# Nanobody variants against a Thermofilum DUF47 family protein

Target, a DUF47 family protein from Thermofilum: MSSIPQLVEKIAGMVPGFRGYSGGSLSADDQLIRKKVSLILDEARLRVERLEFNVKRKNVSLGLRLDDLRIELMKASQLLKQPGASSPGKASIDDESLQRLLEEDLKLISTASRIFERVVALTPALEPKEFLEKVNEAISLVVEAENVIRERDNLLKRVLLETP

Starting nanobody and first template, numbered sequentially: ELQLVESGGGLVQAGGSLTVSCAASGRALSTYGNGWSRQAPGKERELVAGVNKRGRTAYADTVKGRFTISRDNAKNTLYLQMNSLKPEDTAMYYCAANIAFFFDEGTVYWGQGTQVTVSG

Predicted complex (target, then binder):
Amino acid sequence: MSSIPQLVEKIAGMVPGFRGYSGGSLSADDQLIRKKVSLILDEARLRVERLEFNVKRKNVSLGLRLDDLRIELMKASQLLKQPGASSPGKASIDDESLQRLLEEDLKLISTASRIFERVVALTPALEPKEFLEKVNEAISLVVEAENVIRERDNLLKRVLLETP
Amino acid sequence: ELQLVESGGGLVQAGGSLTVSCAASGRALSTYGNGWSRQAPGKERELVAGVNKRGRTAYADTVKGRFTISRDNAKNTLYLQMNSLKPEDTAMYYCAANIAFFFDEGTVYWGQGTQVTVSG
């Protein structure tokens, strides 16, 4: 289990300007995390769109499953583009909640990076069965990211409700 | 359990039209990607038309522009409208659900098939 300073340092290395939710930065840091992850997912979606265009003409099942991946990526990105922590910046966060939020941030960024890596690995040279299998795996990762986004948003809501 | 029953096959002259249907029971077709596969004697099964959970469609090049897949969620029924039929379209036509796993045949739900024969 990484300490709060270690988690903040890891995330700040990946997200420029991240301050670890310190000094009233809850909303600003939330927006930085959302932006970082949505950019990764949107880039993955664009690559899937280009791949789908060519693959759909050659193989019905592969093309339709790539469309499913594209839509799932769009859903995940859209969850991040909704307002997150938009309440007043005086919110304070206890160490237990902060630890969990930072762990969810790191998991979310990591999962998004893994999604992108899976998408880049999809090439027309793969056998159809292996290609479909890898697309299915990528979809599962996007669903995992959606679950993390929802858990993260629920935690932020609780933190804001508990702040006088 | 999901069960699939095809109907509407038959003999039709080249250039003609035919609609085949797939009635589903036990579960909603809309929870799956669905499709129509065909198999002619001595050939491998080929997925010629599909529709995903969100209604997006795709077609094999050999049928594109001539075949139309549709799904009626209220009737829990999948259709394939076949126009401008050719003798090469002669095959047993199978309804499929869960086509996201098309190459893992143990996971795909299949119907019994309906024969389409195109003469002349």
């Amino acid at each position: 289990m990484s300490s709060i300073p270690q988690l903040v340092e890891k995330i700040a290395g990946m997200v420029p300007g991240f301050r670890g939710y310190s000094g009233g930065s809850l909303s600003a840091d939330d927006q930085l995390i959302r932006k970082k992850v949505s950019l990764i997912l949107d880039e993955a979606r664009l690559r899937v769109e280009r791949l789908e265009f060519n693959v759909k003409r050659k193989n019905v099942s592969l093309g339709l499953r790539l469309d499913d991946l594209r839509i799932e990526l769009m859903k995940a990105s859209q969850l991040l583009k909704q307002p997150g922590a938009s309440s007043p910046g005086k919110a304070s966060i206890d160490d237990e909640s902060l630890q969990r939020l930072l762990e969810e941030d790191l998991k979310l960024i990591s999962t998004a990076s893994r999604i992108f890596e899976r998408v880049v690995a999809l090439t027309p040279a793969l056998e159809p069965k292996e290609f479909l299998e890898k697309v299915n795996e990528a979809i599962s990762l996007v669903v995992e990211a959606e679950n993390v986004i929802r858990e993260r948003d629920n935690l932020l809501k609780r933190v804001l409700l508990e702040t006088p | 359990e999901l069960q699939l029953v095809e109907s509407g096959g038959g003999l039709v002259q080249a250039g003609g039209s035919l609609t085949v249907s797939c009635a589903a029971s036990g579960r909603a077709l809309s929870t799956y990607g669905n499709g129509w596969s065909r198999q002619a004697p001595g050939k491998e099964r080929e997925l010629v038309a599909g529709v995903n959970k969100r209604g997006r469609t795709a077609y094999a090049d050999t049928v594109k522009g001539r075949f139309t897949i549709s799904r009626d969620n209220a009737k829990n029924t999948l259709y394939l409208q076949m126009n401008s039929l050719k003798p090469e379209d002669t095959a047993m036509y199978y309804c499929a659900a869960n086509i996201a796993f098309f190459f893992d045949e143990g996971t795909v739900y299949w119907g019994q098939g309906t024969q389409v024969t195109v003469s002349g």

All structures and effects on binding were computed, and none was tested experimentally.

## CDR3 and the margins of the interface

Trial 1 made A100G+F103Y in the binder's CDR3. A100 lay against target R65 and formed a backbone hydrogen bond with N136, while F103 rested on target P128, K129 and L132. In this variant, the predicted interaction was weakened. No reliable pose emerged, but glycine may have cost packing and loosened the loop.

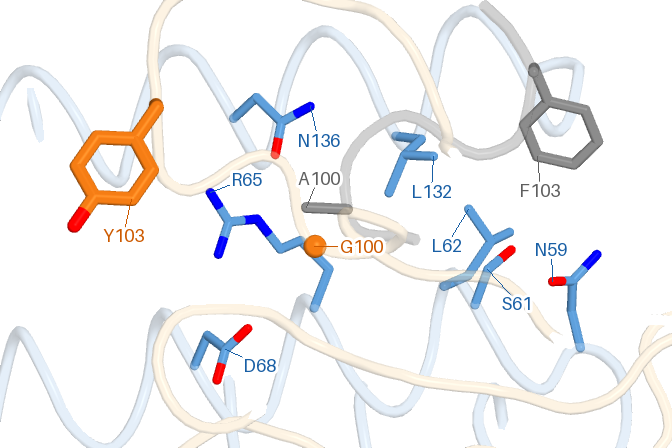
A100G+F103Y laid onto the template's pose, with old side chains gray, new ones orange, and target residues including R65, L132 and N136 blue. In every panel, a dashed line is a polar contact in that particular model; the text goes by what most predictions agree on, which may be fewer bonds.

Trial 2, Y59M+F103L, changed the same phenylalanine and a CDR2 tyrosine that grazed target K56 and V60. Modeling suggested that the binder lost affinity. Its placement was uncertain, though leucine may have covered the patch around target L132 less fully than a ring.

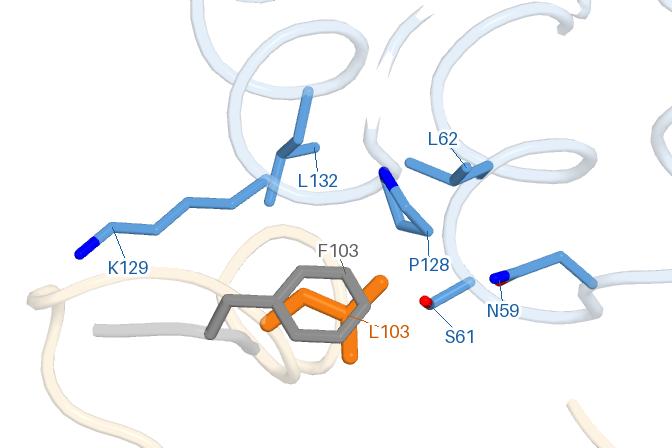
F103L beside target P128, K129 and L132.

Trial 3 combined Y32F+V51I. Binder Y32 in CDR1 had no lasting target contact, and V51 in CDR2 only brushed target L64. In silico, affinity was on par with the template, which was kept. The new residues were just as peripheral, probably explaining why these conservative mutations mattered little.

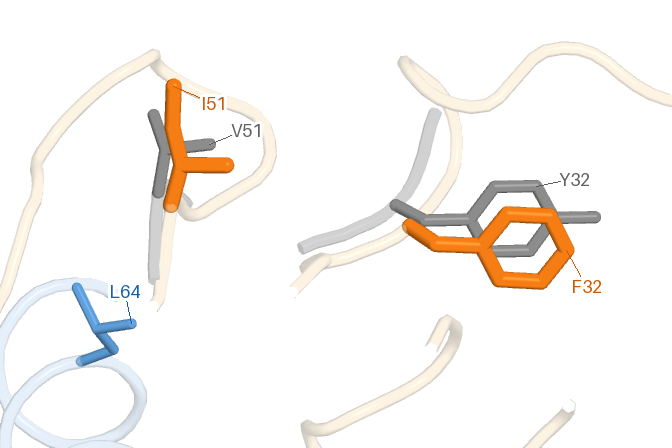
Y32F+V51I, shown with target L64.

Trial 4 introduced N52V+I99V+F103S. Besides the ring at 103, it replaced N52, which hydrogen-bonded to target D67 and D68, and I99, which skimmed target S61, L64 and L132. According to the prediction, the binder became worse at holding the target. New contacts could not be assigned, but valine lacks asparagine's hydrogen-bonding amide and serine offers little nonpolar surface, so either could have contributed.

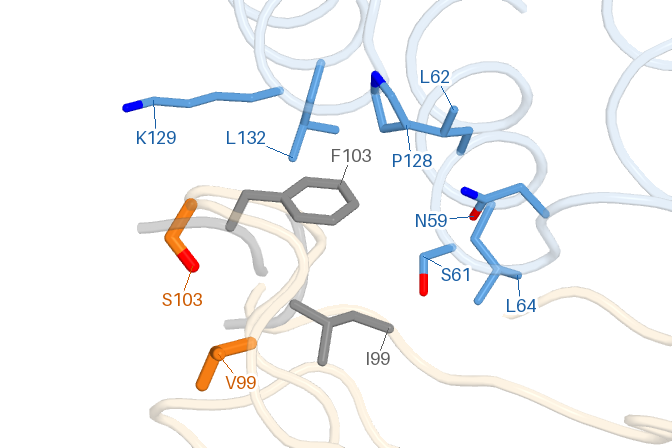
I99V and F103S near target S61, L64, P128 and L132.

## CDR2 and the surface around target V60 and S61

Trial 5 tested G50R+R54V. Binder G50 lightly touched target V60 and L64, while R54 lay on target I71 and formed a salt bridge with E72, close to the like charge of K75. The pair was flagged as probably looser than the template in the model. No dependable pose was found; arginine may have been too large and polar for the space at 50.

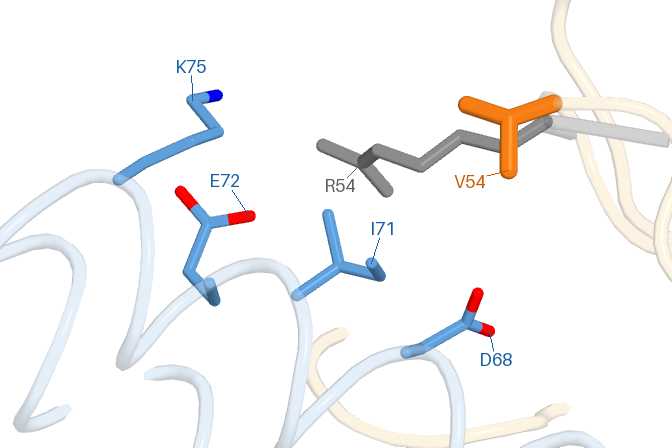
R54V laid onto the template's pose, with target D68, I71, E72 and K75.

Trial 6 made R56H+A58D. Binder R56 formed salt bridges with target E52 and D67, near the positive K56 and R70, and binder A58 nestled against target K56, V60 and L64. The variant's computed interaction was weakened. Its geometry was unresolved, but mostly neutral histidine would replace those bridges poorly, and aspartate would bring charge to a largely nonpolar spot.

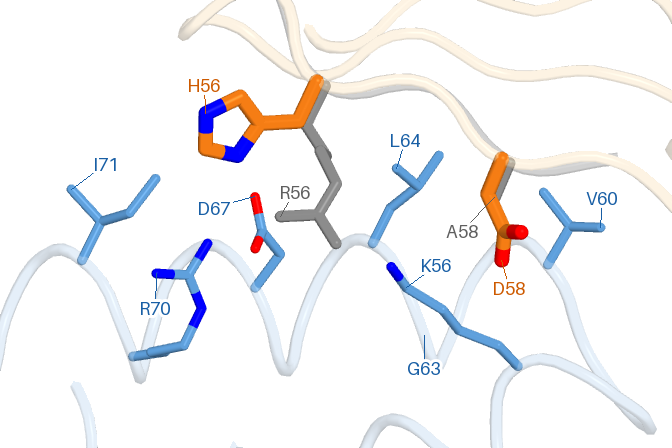
R56H+A58D among target K56, V60, L64, D67 and R70.

Trial 7, A58Y+F102Y, altered that alanine and the CDR3 phenylalanine resting on target S61. Modeling suggested a loss of affinity. The binder could not be placed reliably; tyrosine may have crowded position 58, or the added hydroxyl at 102 may have fitted poorly.

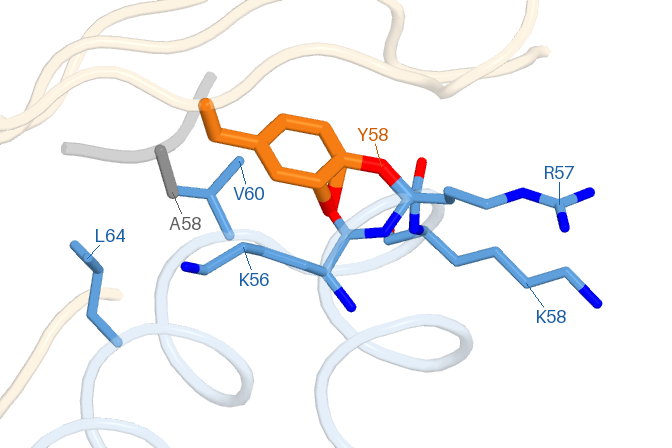
A58Y beside target K56, V60 and L64.

Trial 8 paired T57E+F102T, changing a residue with a backbone hydrogen bond to target K56 and again the ring on target S61. In silico, affinity declined relative to the template. There was no trustworthy pose to explain why. A backbone bond can survive substitution, so lost packing at 102 was plausible, although glutamate could also have contributed.

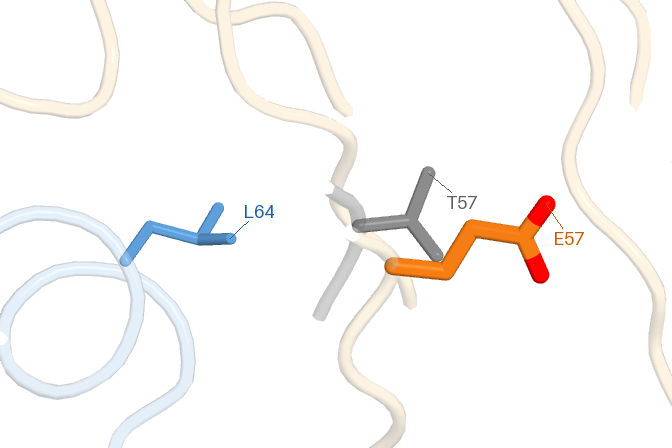
T57E, shown with target L64.

Trial 9 introduced A58I+A100V+F102L, at positions that respectively met the target's V60 patch, R65 and S61. The prediction made this binder worse at holding the target. Its contacts remained uncertain. All three replacements were hydrophobic, suggesting a problem of shape, perhaps branched side chains where only a methyl group had fitted.

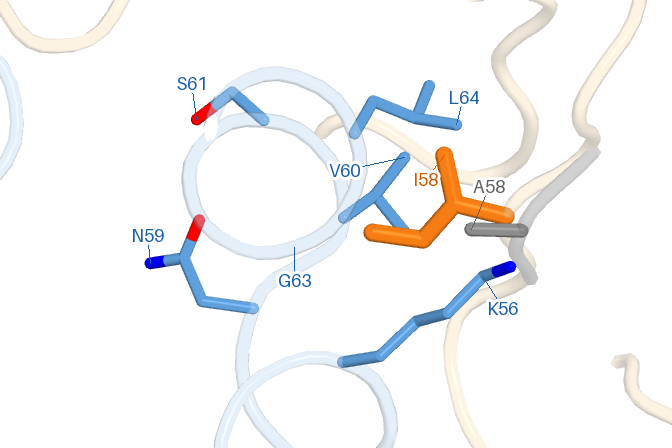
A58I laid onto the template's pose, near target K56, V60 and L64.

## The patches around target I71 and L132

Trial 10 tested R54Y+I99L. Binder R54 lay on target I71, bridging to E72 but close to K75, and I99 made only glancing contacts. Modeling flagged the pair as probably tighter, and it became the template.

Y54 lay against target D68 and I71 and hydrogen-bonded to E72, while binder N52 gained packing against D68. L99 still only skimmed target S61, L64 and L132. Tyrosine plausibly kept a polar link and broadened the packing while removing repulsion from target K75, though its effect was not separated from I99L.

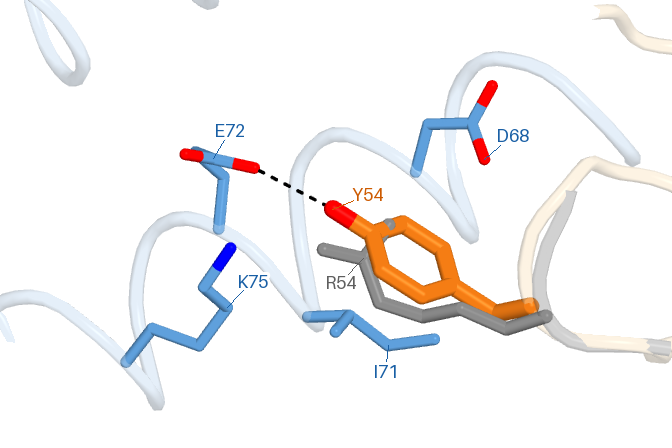
R54Y with target D68, I71, E72 and K75.

Trial 11 made F101L+F103Y. Binder F101 grazed target N136, and F103 covered target P128, K129 and L132. In this variant, the predicted interaction was strengthened, and both mutations were carried forward.

Y103 retained the ring's packing and added a hydrogen bond to target N59, whereas L101 only brushed target L132 and N136. The hydroxyl was the likelier contributor, though it was not tested alone. This also suggested that A100G had been the liability in trial 1.

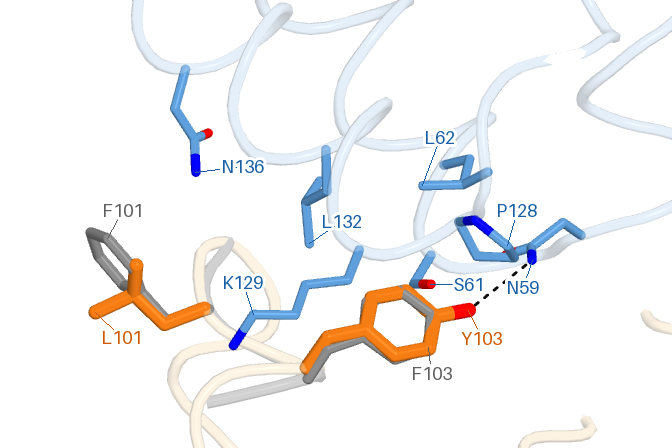
F101L+F103Y near target N59, P128, K129, L132 and N136.

## CDR2 and CDR3 along the target helices

Trial 12, G50Y+T57F, replaced the glycine skirting target V60 and L64 and the threonine with a backbone bond to target K56. Modeling suggested that the binder lost a great deal of affinity. No convincing pose remained. As in trial 5, a bulky residue at 50 may have obstructed the target's approach.

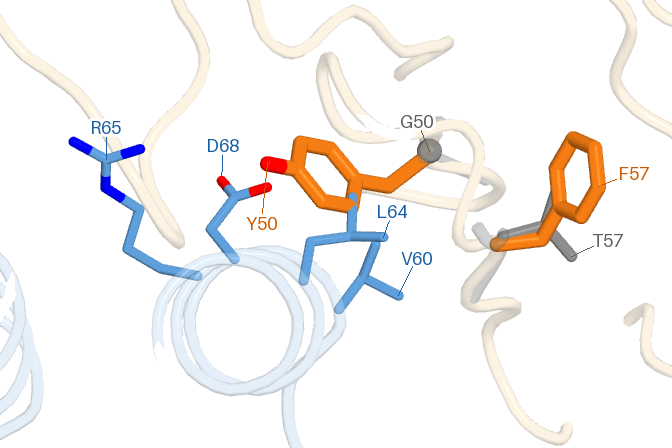
G50Y+T57F laid onto the template's pose, with target V60, L64, R65 and D68.

Trial 13 combined L99I+F102L+Y103G. Binder L99 lightly touched target L64 and L132, F102 rested on target S61, and Y103 linked target N59 with the L132 patch. In silico, affinity fell far below the template's. The new contacts were unclear, but removing both rings probably stripped away much of CDR3's packing.

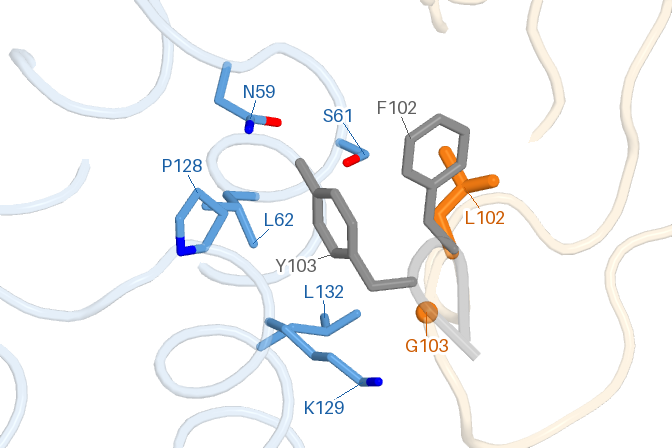
F102L and Y103G near target N59, S61, P128 and L132.

Trial 14 tested T57Y+Y103D, again changing the binder's hydrogen-bond partners for target K56 and N59. According to the prediction, the binder became much worse at holding the target. It had no well-defined placement. Short, charged aspartate seemed a poor substitute for a ring against proline and leucine, although T57Y may have shared the cost.

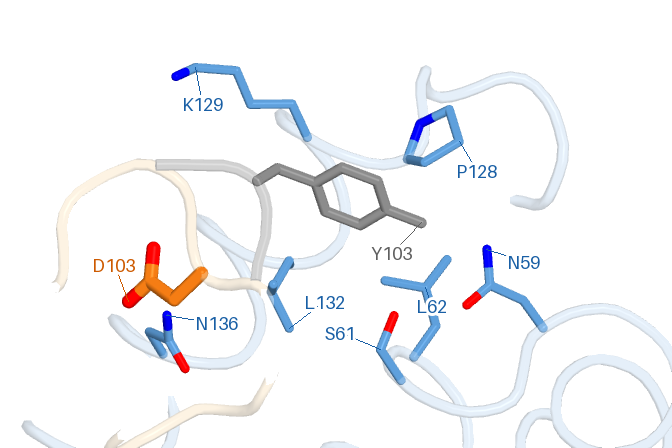
Y103D laid onto the template's pose, with target N59, P128, K129 and L132.

Trial 15, G50A+A100Y, enlarged the glycine near target V60 and L64 and the alanine contacting target R65 and N136. The model flagged it as probably far looser than the template. Without a reliable pose, crowding was only an inference, but every variant that enlarged either position fared worse.

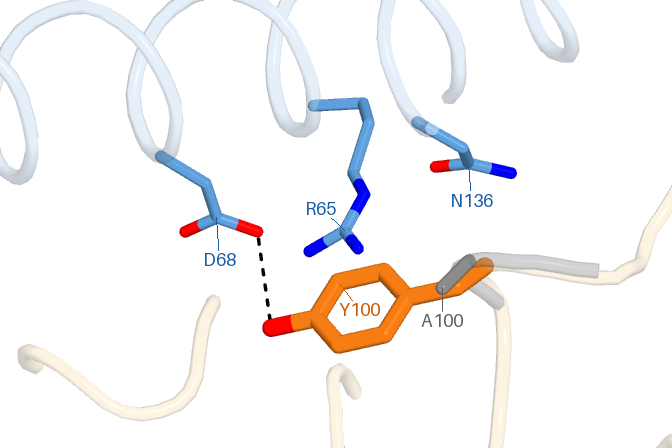
A100Y beside target R65, D68 and N136.

Trial 16 made K53G+Y54I. Binder K53 had slight contact with target D68, while Y54 engaged target D68, I71 and E72. The variant's computed interaction was greatly weakened. Its binding geometry was uncertain. Isoleucine could not supply tyrosine's hydrogen bond or flat surface, and glycine may have made CDR2 more flexible.

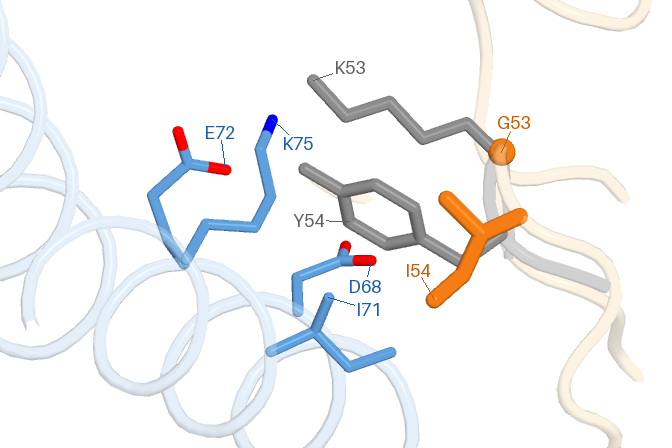
K53G+Y54I laid onto the template's pose, near target D68, I71 and E72.

## The outer edge of CDR3

Trial 17 introduced L101F+G106D+T107S. Binder L101 grazed target L132 and N136, and neither G106 nor T107 touched the target consistently. Modeling suggested that the binder gained affinity, and this variant became the template.

The restored F101 made the same light contacts, while D106 and S107 made no persistent ones, so the contacts did not explain the gain. The result did show that leucine at 101 was dispensable.

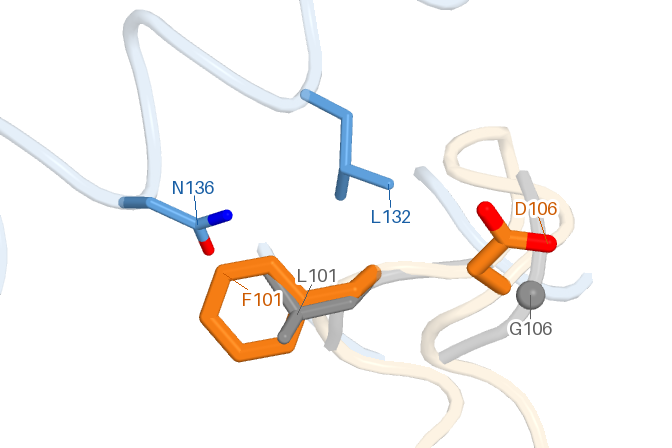
L101F and G106D, shown with target L132 and N136.

## The whole interface

The best design was the trial 17 variant, carrying R54Y+I99L+F103Y+G106D+T107S. It was predicted to bind far better than the start, with moderate confidence in its modeled interface.

Its sequence: ELQLVESGGGLVQAGGSLTVSCAASGRALSTYGNGWSRQAPGKERELVAGVNKYGRTAYADTVKGRFTISRDNAKNTLYLQMNSLKPEDTAMYYCAANLAFFYDEDSVYWGQGTQVTVSG

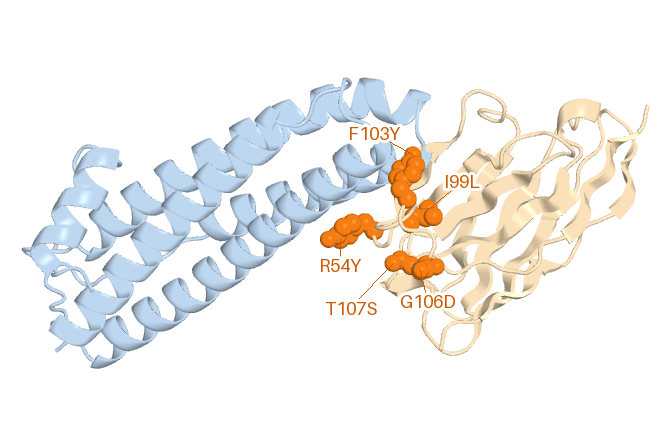
The final complex, with the target pale blue, the binder pale orange and side chains that differ from the start as orange spheres.

The predictions favored tyrosine at binder positions 54 and 103, each combining ring packing with a hydrogen bond. Y54 covered target D68 and I71 and reached E72, while Y103 covered target P128, K129 and L132 and reached N59. Because every trial combined mutations, these individual preferences remained inferences.

The favored designs also kept polar N52 against target D67 and D68, R56 against target D67, and T57 with its backbone bond to target K56. The starting salt bridges of binder R56 were absent from the final model. Framework L47, never varied, supplied nonpolar packing on target V60 and S61, with aromatic F102 also covering S61.

Where the binder approached the target closely, the predictions favored small residues: glycine at 50 and alanine at 58 and 100. They disfavored variants with added bulk at those positions, charge at 50 or 58, glycine at 100, any tested replacement of T57 or F102, or a nonaromatic residue at 103.